Scientist: Our target is a bacterial EthD domain-containing protein, and the nanobody's site spans helices, strands and loops.

The target sequence: MIHQFILAAPKPGMTAQEFQDYWVDVHAVKYAAKIPQIRKYLVDTRVETGADFGTPALPHQGIAEIWLADGEEQLASLQTEEFLQGARLDEPNWAAFWQTIVVDTTAYEVIPGPALAKGQDWVKLTVLMKRRPGLGLEEYRKRTLGGYASVVGATPGLRRYLHAHTVDGAYVFGEAGFDSVEQLWFDDVEALKEALRSPYFTGQVAAARDEVADPKYVFSLAVKENWIIGPEAR

The starting nanobody, numbered sequentially rather than by an antibody scheme: QVQLVETGGGLVQPGGSLRLSCTASGFTSRIQYVTWYRQAPGKQRELVAVISINFGTTNYTDSVRGRFTISRDNTKNMVYLQMNSLKPEDTAVYYCNVNFGPSWGQGTQVTVSS

Colleague: Every structure and binding effect here comes from a model, with nothing measured.

Scientist: What happens with binder phenylalanine 55 to tyrosine and proline 102 to tyrosine?

Colleague: Predicted affinity increases, making this the parent sequence for further mutations. In CDR2, Tyr55 keeps most of the old packing and adds a hydrogen bond to target Asp104. In CDR3, Tyr102 reaches beyond target Phe97 to hydrogen-bond with Glu91 and the Arg88 backbone. Either mutation could be responsible.

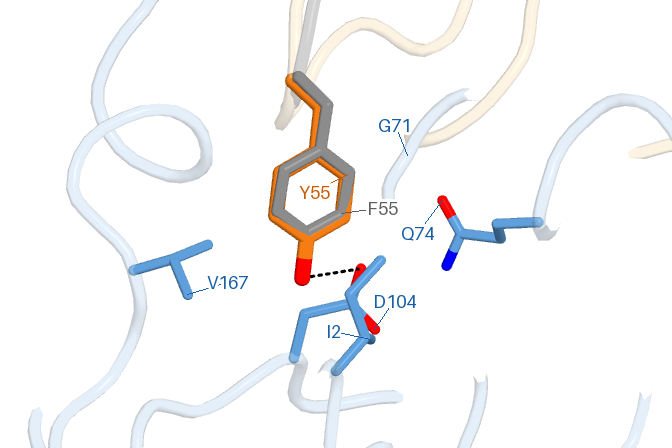
Phenylalanine 55 to tyrosine, old side chain gray and new orange, with target residues including Gln74 and Asp104 blue. Dashes in these pictures mark polar contacts in a single prediction; the description keeps to bonds found in a majority of the models.

Scientist: And threonine 28 to isoleucine, arginine 30 to asparagine, glycine 101 to serine and tyrosine 102 to proline?

Colleague: That variant is less likely to bind, by the model, and is dropped. The CDR1 contacts change little, but CDR3 loses its hydrogen bonds to target Arg88 and Glu91, the likelier cost.

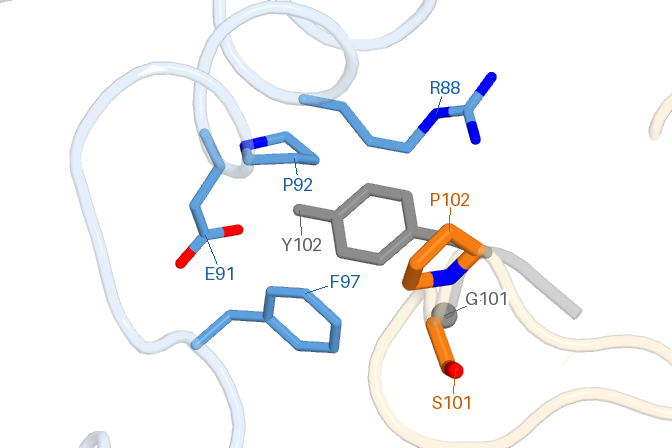
Tyrosine 102 to proline and glycine 101 to serine, beside target Arg88 and Glu91.

Scientist: What about asparagine 54 to phenylalanine alone?

Colleague: It raises predicted affinity and is kept. This CDR2 position trades a hydrogen bond to target Asp104 for packing against it, while binder Gln32 bonds to Asp104 instead. CDR1 also gains bonds to the target backbone, so the benefit may be partly indirect.

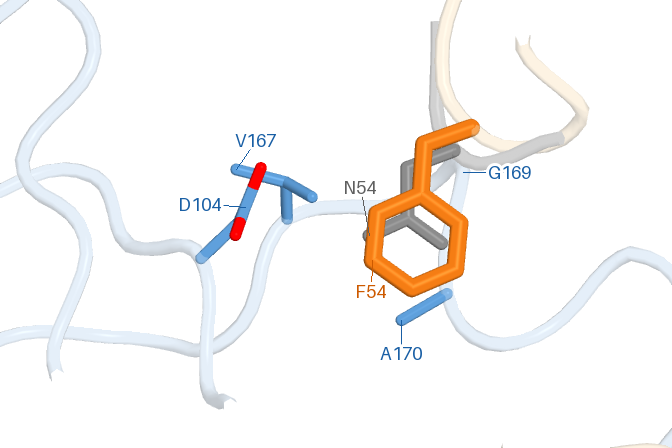
Asparagine 54 to phenylalanine, near target Asp104 and Ala170.

Scientist: Serine 29 to tryptophan, arginine 30 to asparagine, tyrosine 33 to leucine and phenylalanine 100 to tryptophan?

Colleague: Modelled affinity increases, and all four carry forward. Trp29 trades a hydrogen bond for packing against target Ile101 and Gly177, and Asn30 bonds to the target backbone. Trp100 adds a bond to the backbone of target Leu78, while Leu33 gives up one to target Gln74. No single mutation can take the credit.

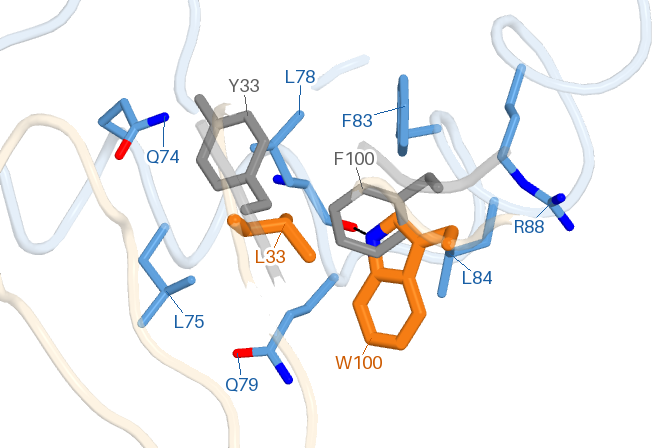
Phenylalanine 100 to tryptophan and tyrosine 33 to leucine, with target Gln74, Leu78 and Phe83.

Scientist: How do asparagine 30 to threonine, tyrosine 55 to lysine and tryptophan 100 to valine fare?

Colleague: Binding becomes far less likely, by the model, so the parent sequence stays. The nanobody cannot be placed reliably, leaving its contacts unknown. Removing two well-packed aromatic side chains is a plausible cause.

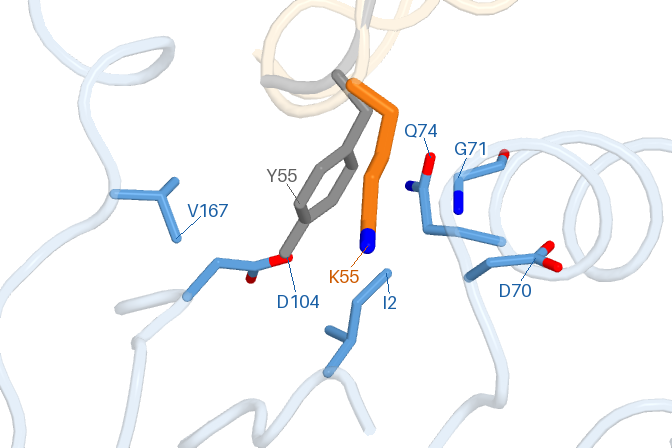
Tyrosine 55 to lysine, overlaid on the parent sequence's pose, near target Ile2 and Asp104.

Scientist: And asparagine 99 to isoleucine, in CDR3?

Colleague: Predicted affinity decreases, so Asn99 remains. It has no lasting target contact, whereas isoleucine reaches target Leu78 and Phe83. However, binder Trp100 and Asn77 lose hydrogen bonds to the target backbone, which may outweigh the added packing.

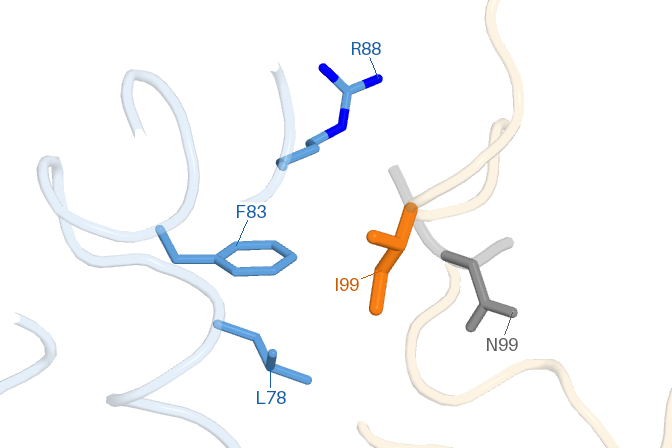
Asparagine 99 to isoleucine, with target Leu78, Phe83 and Arg88.

Scientist: In CDR2, isoleucine 53 to leucine, tyrosine 55 to phenylalanine, threonine 58 to tyrosine and asparagine 59 to aspartate?

Colleague: Computed affinity falls sharply, and none is kept. Positions 53 and 58 touch what they did before, but Phe55 lacks the hydroxyl for target Asp104, and Asp59 loses the bond to target Gln79. Those polar losses may contribute.

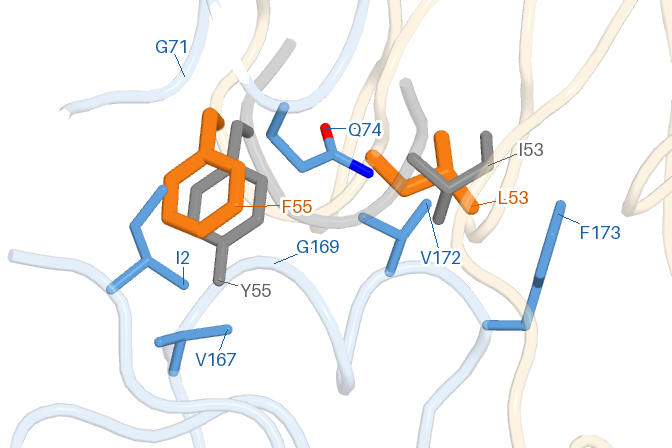
Tyrosine 55 to phenylalanine and isoleucine 53 to leucine, with target Gln74, Val172 and Phe173.

Scientist: What of asparagine 30 to threonine, isoleucine 31 to glycine, serine 52 to glycine and tyrosine 55 to proline?

Colleague: This variant is much less likely to bind, by the model, and is set aside. No trustworthy arrangement emerges. Side chains that met target Phe173, Gln74 and Asp104 are gone, and glycine and proline may also unsettle the binder's loops.

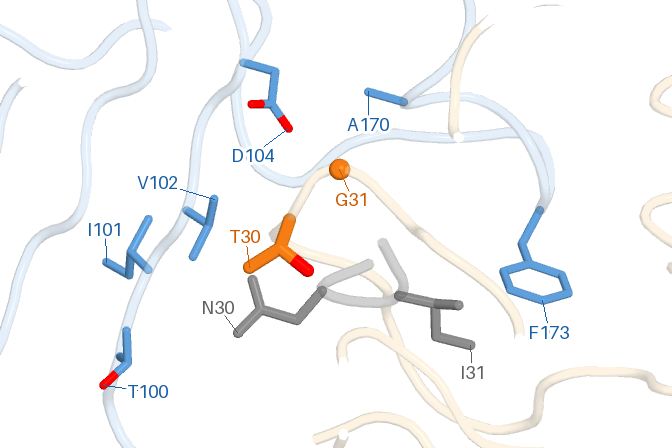
Asparagine 30 to threonine and isoleucine 31 to glycine, with target Thr100, Val102 and Phe173.

Scientist: Threonine 28 to isoleucine with glutamine 32 to valine?

Colleague: Together they increase predicted affinity, giving a new parent sequence. Ile28 still meets target Phe173 and Val32 target Val102, now as nonpolar partners. Binder residues 30 and 32 lose hydrogen bonds, but Trp29 pairs backbone to backbone with target Val102, suggesting CDR1 settles better against that strand.

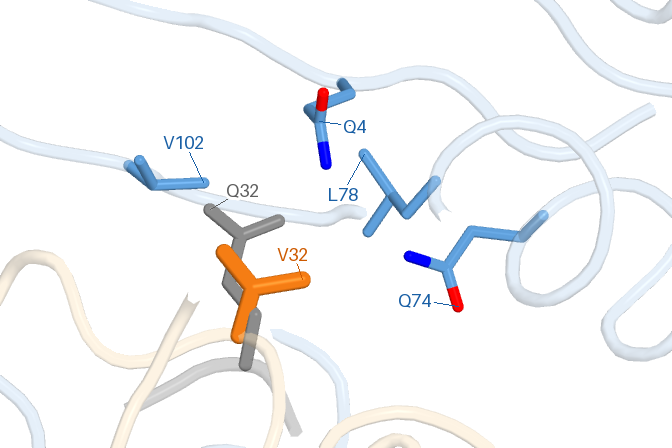
Glutamine 32 to valine, near target Gln4 and Val102.

Scientist: And phenylalanine 54 to asparagine with tryptophan 100 to phenylalanine?

Colleague: Predicted affinity decreases steeply, so both are discarded. Asn54 regains its bond to target Asp104 but loses contact with target Val102, and Phe100 no longer lies against target Arg88. Reduced packing may be the cost.

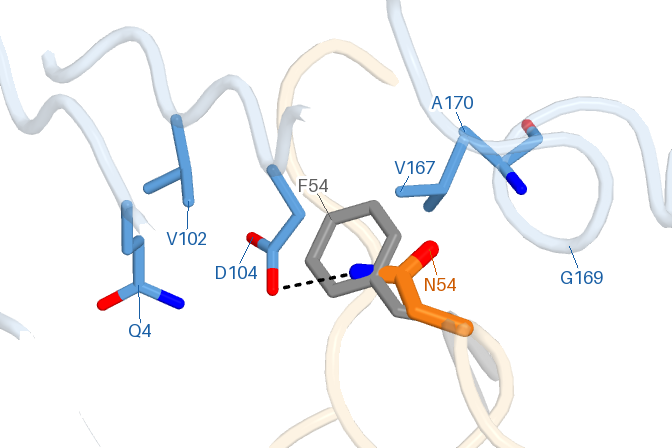
Phenylalanine 54 to asparagine, with target Val102, Asp104 and Ala170.

Scientist: Isoleucine 28 to asparagine, phenylalanine 54 to histidine, threonine 57 to alanine and tryptophan 100 to valine?

Colleague: The model makes binding far less likely, and the parent sequence stands. His54 bonds to target Asp104, but Asn28 leaves target Phe173, Ala57 loses the bond to target Gly71, and Val100 seems too small to reach the target's Leu78 and Phe83.

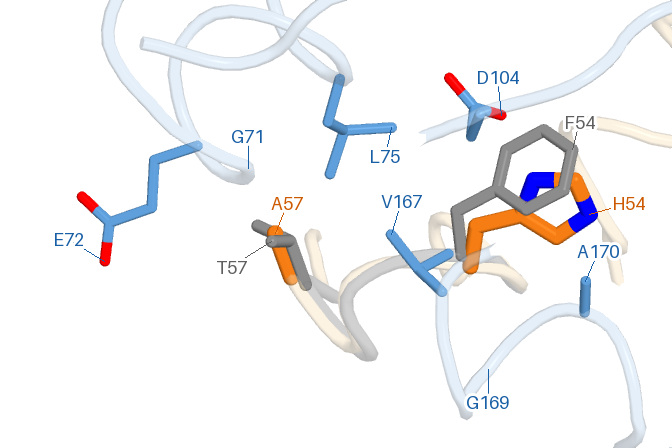
Phenylalanine 54 to histidine and threonine 57 to alanine, with target Gly71 and Asp104.

Scientist: How about leucine 33 to lysine, valine 50 to isoleucine and phenylalanine 54 to arginine?

Colleague: A large decrease in predicted affinity rules them out. Arg54 forms a salt bridge with target Asp104, yet charged Lys33 only grazes the target's nonpolar Leu78, and binder Trp29 loses its backbone pairing. The salt bridge apparently cannot compensate.

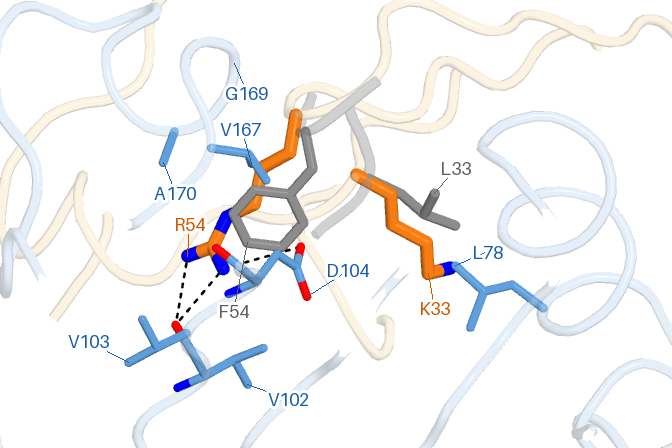
Phenylalanine 54 to arginine and leucine 33 to lysine, with target Leu78 and Asp104.

Scientist: Tryptophan 29 to glutamine and valine 32 to tyrosine?

Colleague: Expected affinity decreases, and neither is retained. Gln29 loses target Ile101 and the backbone pairing, while the bulkier Tyr32 shifts from target Val102 to Leu78. CDR1 probably grips the strand less well.

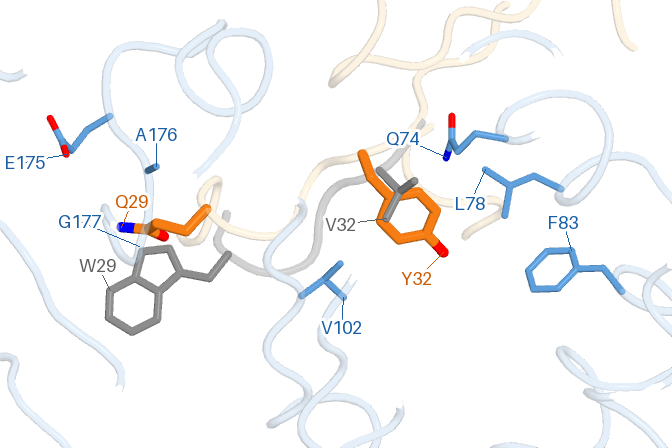
Tryptophan 29 to glutamine and valine 32 to tyrosine, with target Leu78, Val102 and Gly177.

Scientist: And isoleucine 31 to leucine, phenylalanine 54 to serine and threonine 57 to valine?

Colleague: This variant is more likely to bind, by the model, and is adopted. Leu31 stays against target Phe173, Ser54 swaps broad packing for a bond to target Asp104, and Val57 keeps threonine's packing without its hydrogen bond. Binder Leu4 and Phe27 gain contacts on the target's Phe173 loop, though Tyr55 loses its bond to target Asp104. These mixed changes don't clearly explain the gain.

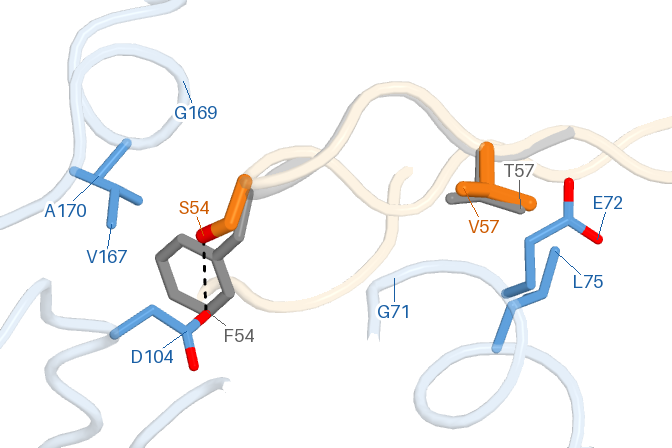
Phenylalanine 54 to serine and threonine 57 to valine, with target Gly71, Leu75 and Asp104.

Scientist: Which design is best overall?

Colleague: That one, with a confidently modelled interface and predicted binding far better than the start's: QVQLVETGGGLVQPGGSLRLSCTASGFIWNLVLVTWYRQAPGKQRELVAVISISYGVTNYTDSVRGRFTISRDNTKNMVYLQMNSLKPEDTAVYYCNVNWGYSWGQGTQVTVSS

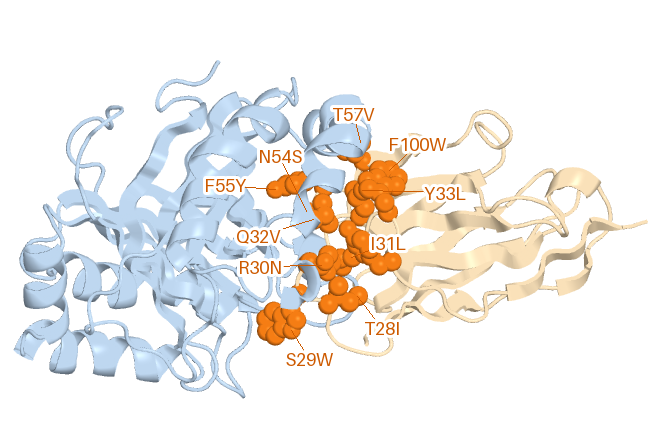
The final complex, target pale blue and binder pale orange, with side chains that differ from the start as orange spheres.

Scientist: So what does this target want from a binder?

Colleague: The predictions favor a largely nonpolar CDR1: Ile28 and Leu31 on target Phe173, Trp29 and Val32 along the strand holding target Val102, and Leu33 on target Leu78. They also favor aromatic Tyr55 beside target Ile2 and Asp104, and Trp100 against target Leu78. Binder Ser52 and Asn59 supply hydrogen bonds to target Gln74 and Gln79. Binder position 54 is less clear-cut: phenylalanine beats asparagine, yet serine works alongside other mutations.

The predictions discourage replacing binder Trp29, Tyr55, Trp100 or Tyr102, or adding charge at 33, 54 or 59, though that evidence comes from combined mutations. They also disfavor isoleucine at binder position 99, where new packing comes with the loss of existing hydrogen bonds.